The target was cytochrome c from Alphaproteobacteria.

Target sequence: MSRLPAYRATIRPLTLRGTLCVLAAALAATPAFAAGDLEAGRKKARMCQVCHGLDGIGKNPDVPNLAGESPQYITRQLKAFRSGERTHAQMSIIAKGLSDEDIANVATYYSKIKVEVTLP

Starting minibinder sequence: QPSPEYLMSQYIIKRGLVKYLLENPSTNPEVEAYVNKSIPQLKKEAEELYAKFTPEQKKYLEQKEKETDERIKREEELQ

Modelled complex:
């Protein structure tokens, strides 16, 4: 019976390397947090600026500041308003018209506004 | 009982939202249908609030709307 050492060695190394590459590719393909585009976010923030300002400082009582806020928090809240998990008379209407891309973009814009803090 | 400042802020927000929605229609028919249902209700709510304000409060709201418009113009020009 002829020996096929290249046959056995080729199968085992290729199988292990193929599995490792697939797993590495799958891990590299897992989405991190979707970052938005800053310029698109600035443009989309025009729908927010009457109440939140383009500076992210709330312009009316009960309107929160967005300047420097966590982009993950902004994203989660806008998605919650859009789905109806969180309700607010105005924000539920506004969020209904936002795509996932719009949400990522405005969250990126407001989160990148620099805020300086003075302790009391 | 809601404060006068809260009620005046609700008026400003509802008016600003109606203006934005009319100027920026959605291409998604489901969103547009939801928005078109909301606009008449927002207008009615804003009118009902406005009717309750004193003449001094109405003057204040006119001034605040002018200041808001000027702020928005400045923000857009800073591009």
């Amino acid at each position: 019976m002829s020996r096929l050492p290249a046959y056995r060695a080729t199968i085992r190394p290729l199988t292990l390397r193929g599995t490792l590459c697939v797993l590495a590719a799958a891990l590299a393909a897992t989405p991190a947090f979707a970052a938005g585009d800053l310029e698109a976010g600035r443009k989309k923030a025009r729908m927010c600026q009457v109440c939140h300002g383009l500076d992210g400082i709330g312009k009316n009582p009960d309107v929160p500041n967005l300047a420097g806020e966590s982009p993950q928090y902004i994203t989660r809240q806008l998605k919650a308003f859009r789905s109806g998990e969180r309700t607010h008379a105005q924000m539920s209407i506004i969020a209904k018209g936002l795509s996932d891309e719009d949400i990522a973009n405005v969250a990126t814009y407001y989160s990148k506004i620099k805020v300086e803090v003075t302790l009391p | 009982q809601p404060s006068p400042e809260y009620l005046m802020s609700q008026y400003i927000i509802k008016r600003g939202l109606v203006k934005y929605l009319l100027e920026n229609p959605s291409t998604n028919p489901e969103v547009e249908a939801y928005v078109n249902k909301s606009i008449p209700q927002l207008k009615k709510e804003a009118e009902e609030l406005y009717a309750k304000f004193t003449p001094e409060q109405k003057k204040y709201l006119e001034q605040k709307e002018k200041e808001t418009d000027e702020r928005i113009k400045r923000e857009e020009e800073l591009q």

All structures and changes in binding described here were computed, not measured.

## Trial 1: Y60->E + E76->R

With Y60->E + E76->R, both in helix 3, the design was predicted to bind more tightly. Binder position 60 had no lasting contact with the target before or after. Binder E76 had grazed target R46 and Q49, whereas the new arginine sat near the like charge of target R46, and binder Q10 lost its hydrogen bond to target Q90. These contacts did not explain the gain, and neither swap could be credited alone. Both were carried forward.

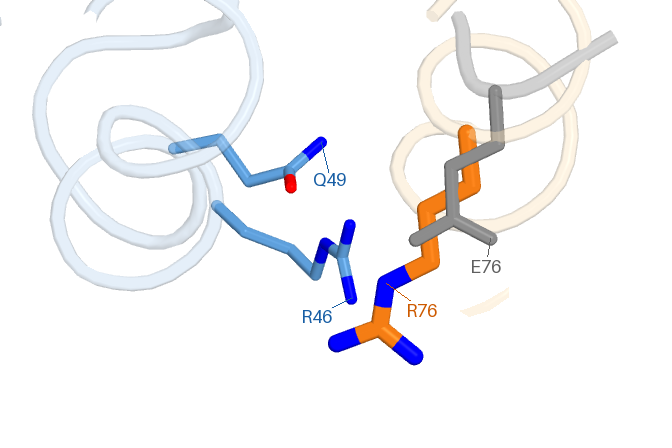
Binder E76->R beside target R46 and Q49, with the old side chain gray, the new one orange and target residues blue. In every panel, a dashed line is a polar contact in that particular model; the text counts only contacts that most of the models share.

## Trial 2: K14->R + R76->W

K14->R + R76->W left predicted binding essentially unchanged. Either side chain at binder position 14, in helix 1, only brushed target Q90. The tryptophan removed a like-charge pairing, lay against target R46 and Q49, and hydrogen-bonded to the latter. However, binder Q79 lost its contacts with target R42 and L54, which may have offset those gains. Neither swap was kept.

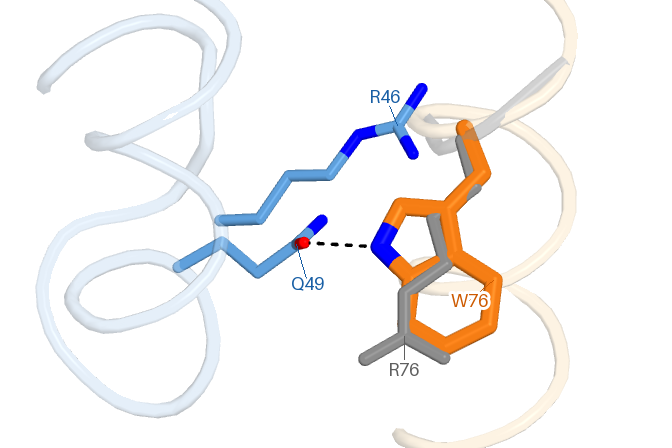
Binder R76->W with target R46 and Q49.

## Trial 3: R71->H

The R71->H variant was expected to be a much weaker binder. From helix 3, the arginine had hydrogen-bonded to the backbone of target Q49 and V50 and rested against target K59 despite their shared charge. The variant could not be placed reliably on the target and was dropped. Histidine probably lacked the reach to make the same bonds.

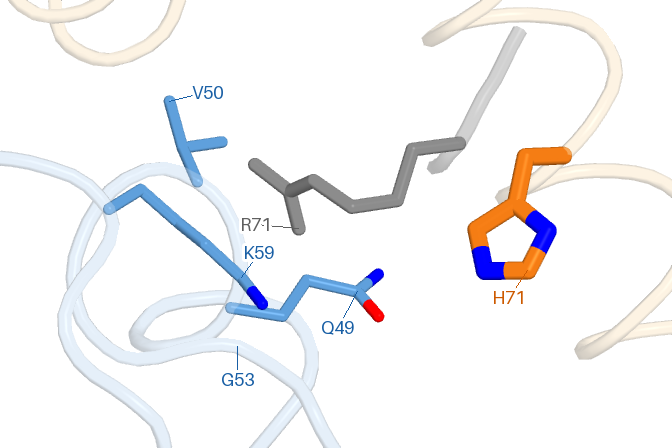
Binder R71->H with target Q49, V50, G53 and K59.

## Trial 4: L17->K

After L17->K in helix 1, the design was predicted to bind far more weakly. The leucine had nestled against target Q90, I93 and I94, and no dependable complex emerged with lysine. Burying a charge against two isoleucines was likely too costly, so the leucine stayed.

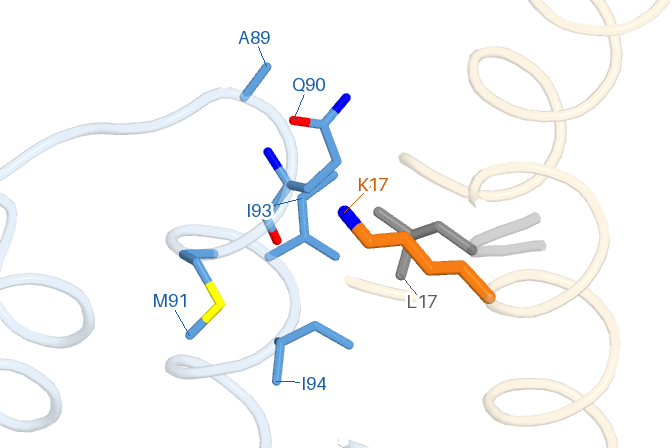
Binder L17->K with target A89, Q90, M91, I93 and I94.

## Trial 5: E75->Y + R76->Q

A much weaker binder was expected from E75->Y + R76->Q. In helix 3, binder E75 had fitted against target G53 and L54 and hydrogen-bonded to target Q49 and the L54 backbone, while binder R76 lay near target R46. The variant's position on the target was uncertain, and this trial could not separate the two swaps. Both were discarded.

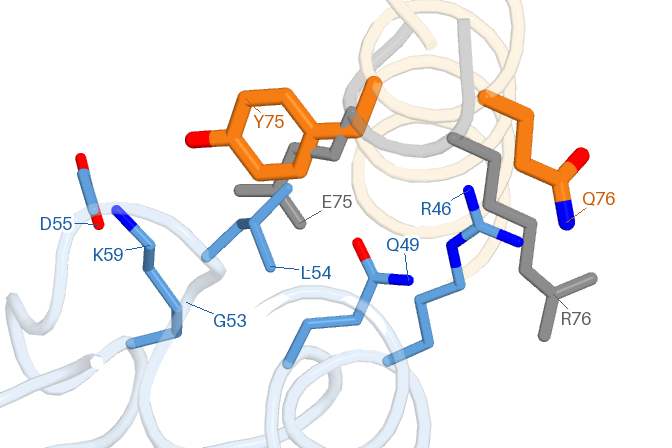
Binder E75->Y + R76->Q with target R46, Q49, G53, L54, D55 and K59.

## Trial 6: I72->N

I72->N gave a design predicted to bind far more weakly, and it was set aside. The isoleucine, in helix 3, had leaned on target Q49 and V50, but asparagine yielded no trustworthy bound arrangement. A small polar amide was presumably a poor partner for the nonpolar valine.

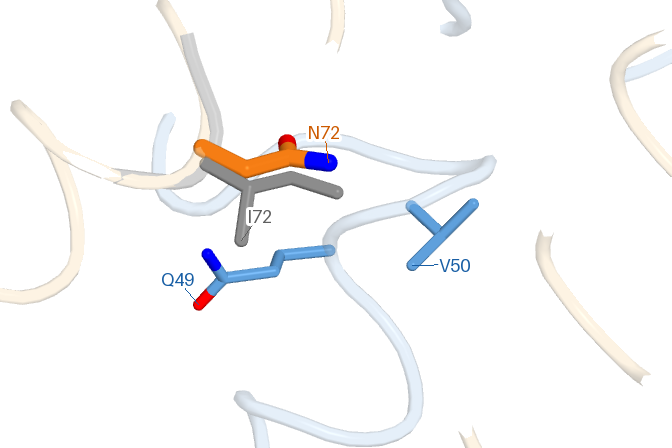
Binder I72->N with target Q49 and V50.

## Trial 7: L78->R

The L78->R variant was predicted to bind about as tightly as the best design so far. Neither side chain, at the end of helix 3, engaged the target consistently, which may explain the tolerance. Binder Q10 gained a hydrogen bond to target Q90, and binder I72 and E75 added contacts with target Q49, without evident benefit. The swap was not retained.

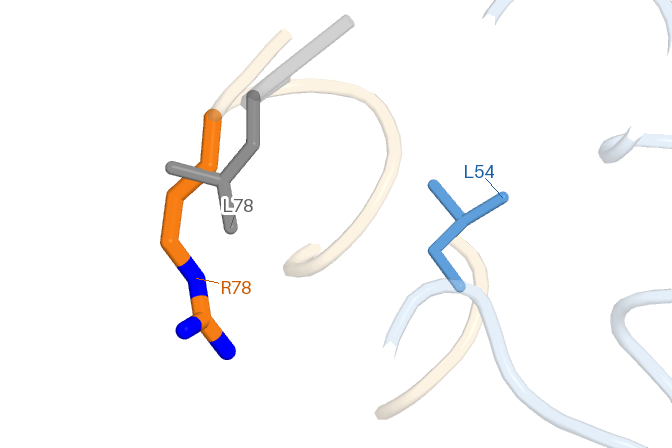
Binder L78->R with target L54.

## Trial 8: A46->R

With A46->R in the binder's helix 2, the design was expected to be a much stronger binder. Neither alanine nor arginine held a contact with the target, but the binder settled into a different position. Binder I13 now reached target V63, and binder Y20 reached target R46 and V50. Meanwhile, binder S9 left target N60, and binder L17 and L21 left target I93. The benefit therefore seemed indirect, although the contacts did not show why the binder moved. This became the best design so far.

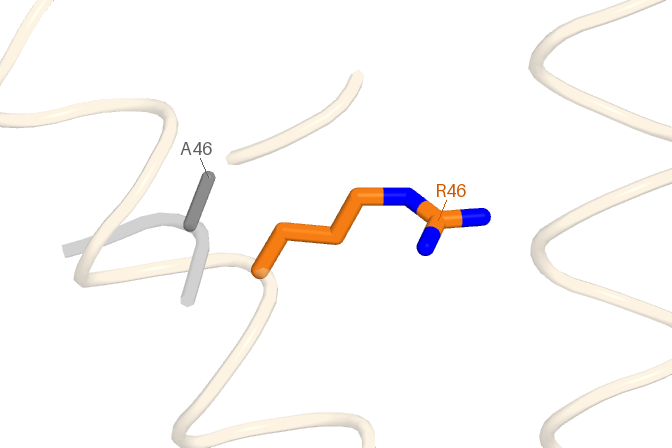
Binder A46->R, with the old binder superimposed on the new pose and no target residue near enough to draw.

## Trial 9: Y20->F + R71->G

The design carrying Y20->F + R71->G was predicted to bind far more weakly and was dropped. Binder Y20, in helix 1, had covered target R46, M47 and V50, while binder R71 had hydrogen-bonded to target Q49 and V50. No reliable complex was obtained. Phenylalanine removed only a hydroxyl, whereas glycine removed a whole side chain and tends to destabilize helices. Given trial 3, the glycine was the likelier cause, though it was not tested alone.

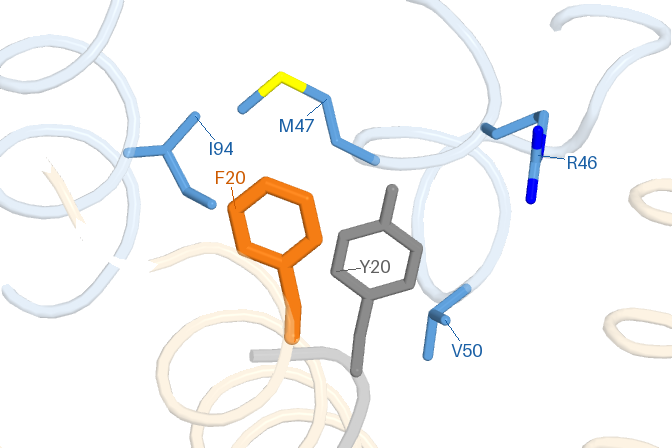
Binder Y20->F with target R46, M47, V50 and I94.

## Trial 10: Y20->R

Y20->R was expected to make a weaker binder. Of the tyrosine's partners, target R46, M47 and V50, arginine kept only M47. The binder also moved, trading several contacts and losing the hydrogen bond from its N28 to the target K96 backbone. An aromatic ring probably suited the methionine and valine better than a positive charge did, especially beside a target arginine. The tyrosine stayed.

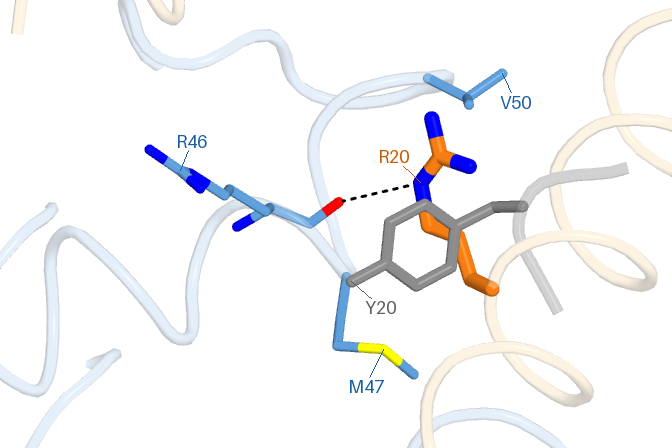
Binder Y20->R with target R46, M47 and V50.

## Trial 11: I72->L

With I72->L, the design was predicted to bind more weakly. Leucine still touched target V50, but binder Y20 lost contact with target R46. The penalty was milder than with asparagine, suggesting that both nonpolar character and isoleucine's particular shape mattered here. Isoleucine was retained.

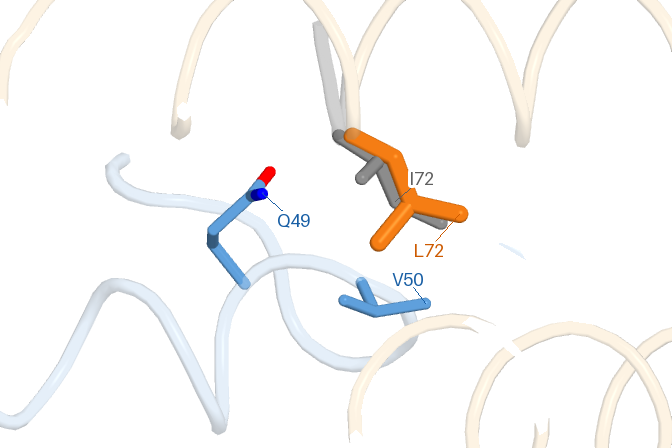
Binder I72->L with target Q49 and V50.

## Trial 12: Y20->R + E75->R

Y20->R + E75->R produced a design expected to be a much weaker binder, and neither swap was kept. Binder Y20 had lain against target R46, M47 and V50, and binder E75 against target R46 and Q49. The variant could not be positioned with any certainty. Because Y20->R alone had cost less, E75->R probably added to the damage, perhaps by bringing another positive charge toward target R46.

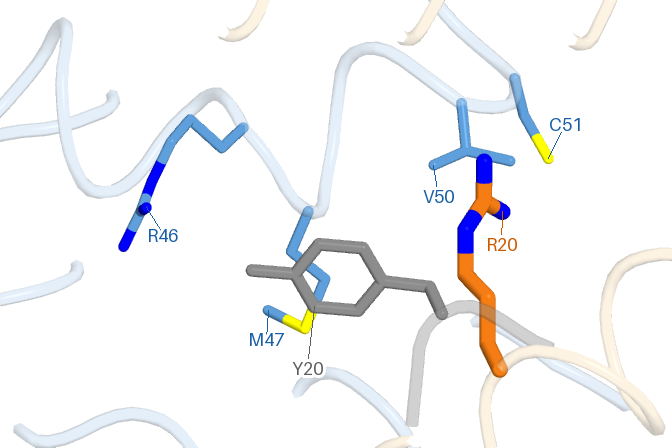
Binder Y20->R with target R46, M47, V50 and C51, the variant superimposed on the earlier design's pose.

## Trial 13: R71->W

The R71->W variant was predicted to bind far more weakly and was rejected. Tryptophan rested against target Q49 and V50, but the hydrogen bonds to them and the contact with target K59 were gone. Binder I13 also lost target V63 and Q90, and binder S9 lost target P61, although binder N28 gained contact with target K96. Bulk apparently could not substitute for arginine's hydrogen bonding.

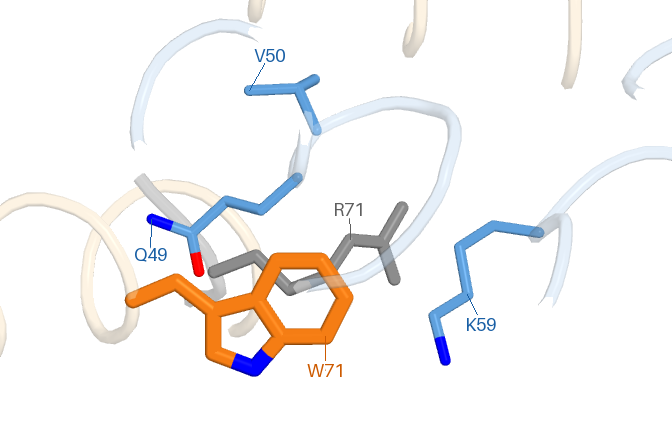
Binder R71->W with target Q49, V50 and K59.

## Trial 14: Y34->W

A weaker binder was expected after Y34->W in helix 2. The tyrosine had touched target I93 and hydrogen-bonded to target Q90. Tryptophan kept the first contact and added target K96, but lost the hydrogen bond. The binder shifted, bringing its L17 and L42 onto target I93 while its I13 and Y20 left target V63 and V50, respectively. The larger ring may have disturbed the overall fit, and it was not kept.

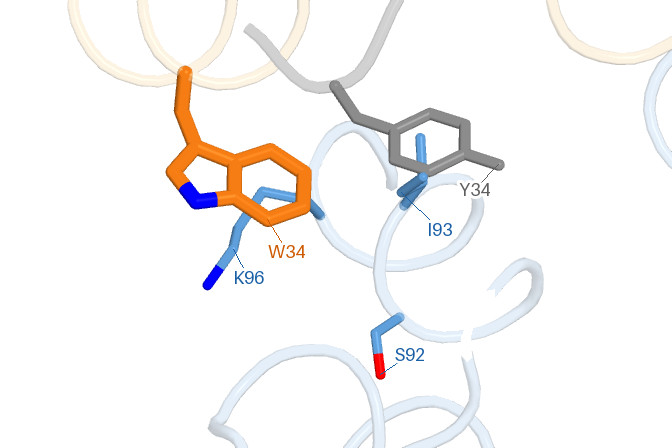
Binder Y34->W with target S92, I93 and K96, the old binder superimposed on the new pose.

## Trial 15: E75->Y

With E75->Y alone, the design was predicted to bind far more weakly. The glutamate had sat against target R46 and Q49, and the variant gave no credible complex. A bulky, neutral ring probably fitted this polar site poorly. The swap was dropped, and it may also have been enough to cause the loss in trial 5.

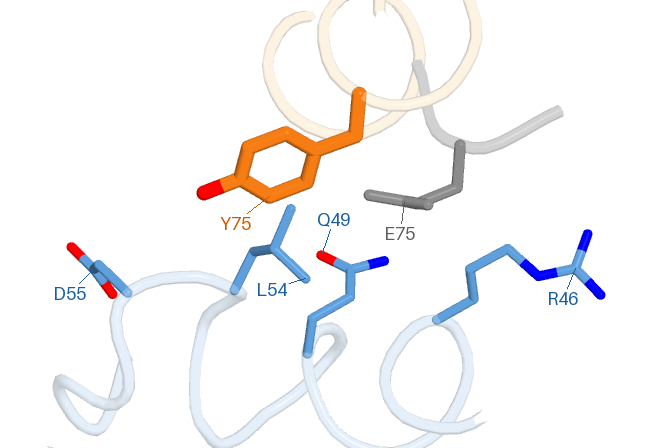
Binder E75->Y with target R46, Q49, L54 and D55, the variant superimposed on the earlier design's pose.

## Trial 16: R71->Q

R71->Q was expected to yield a much weaker binder. Glutamine only skimmed target Q49 and K59 and made neither of the earlier hydrogen bonds. The binder moved, and new contacts, including a hydrogen bond from its Y6 to target D62, did not compensate. Polarity without arginine's length and guanidinium group seemed insufficient, so the arginine stayed.

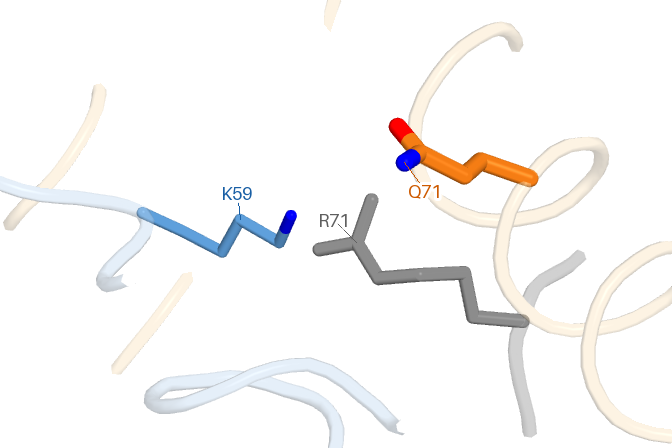
Binder R71->Q with target K59, the old binder superimposed on the new pose.

## Trial 17: I39->A

After I39->A in helix 2, the design was predicted to bind more tightly, and the swap was kept. Neither residue made a persistent contact with the target. Elsewhere, binder V31 met target K96 and binder E75 hydrogen-bonded to target Q49. Binder R71 exchanged a bond from its own backbone to target Q49 for one to that residue's backbone. Binder S9 lost target P61, and binder Y34 lost its hydrogen bond to target Q90. The smaller side chain may have let the helices settle differently, but the contacts did not establish a cause.

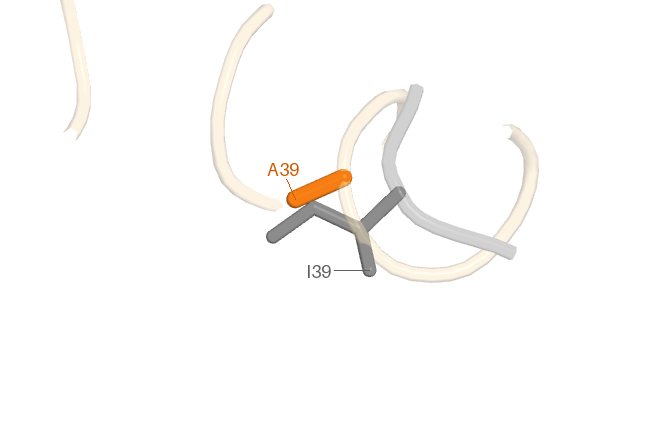
Binder I39->A, with no target residue near enough to draw.

## What the predictions favored

The best design overall carried I39->A + A46->R + Y60->E + E76->R and was predicted to bind far more tightly than the starting design.

Final sequence: QPSPEYLMSQYIIKRGLVKYLLENPSTNPEVEAYVNKSAPQLKKEREELYAKFTPEQKKELEQKEKETDERIKRERELQ

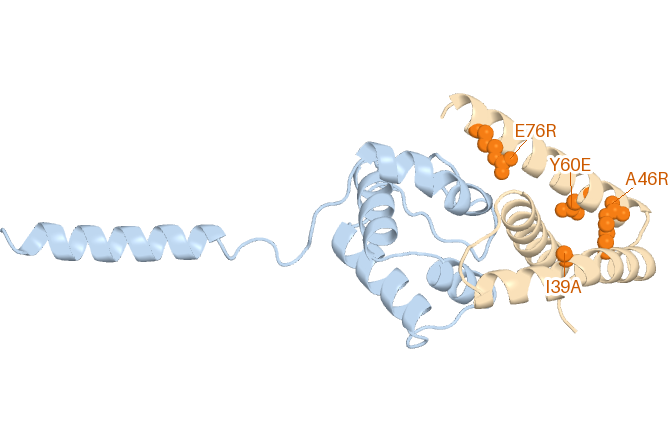
The whole final complex, with the target pale blue, the binder pale orange and side chains that differ from the start as orange spheres.

In binder helix 3, the predictions favored arginine at 71 to hydrogen-bond to the backbone of target Q49 and V50, isoleucine at 72 against target V50, and glutamate at 75 to bond with target Q49 and the L54 backbone. In the other helices, they favored leucine at 17 against target Q90 and I94, tyrosine at 20 across target R46, M47 and V50, and tyrosine at 34 on target I93. Binder I13 lay against target C51, N60, V63 and Q90, and binder N28, E30 and V31 gathered around target K96, but these positions were never varied.

The predictions argued against positive charge at binder positions 17 and 20, shorter or aromatic replacements at 71, a polar or differently branched residue at 72, tryptophan at 34, and tyrosine or probably arginine at 75. They favored preserving those contact residues while changing positions outside the interface, where alanine at 39 and arginine at 46 appeared to improve how the binder sat on the target.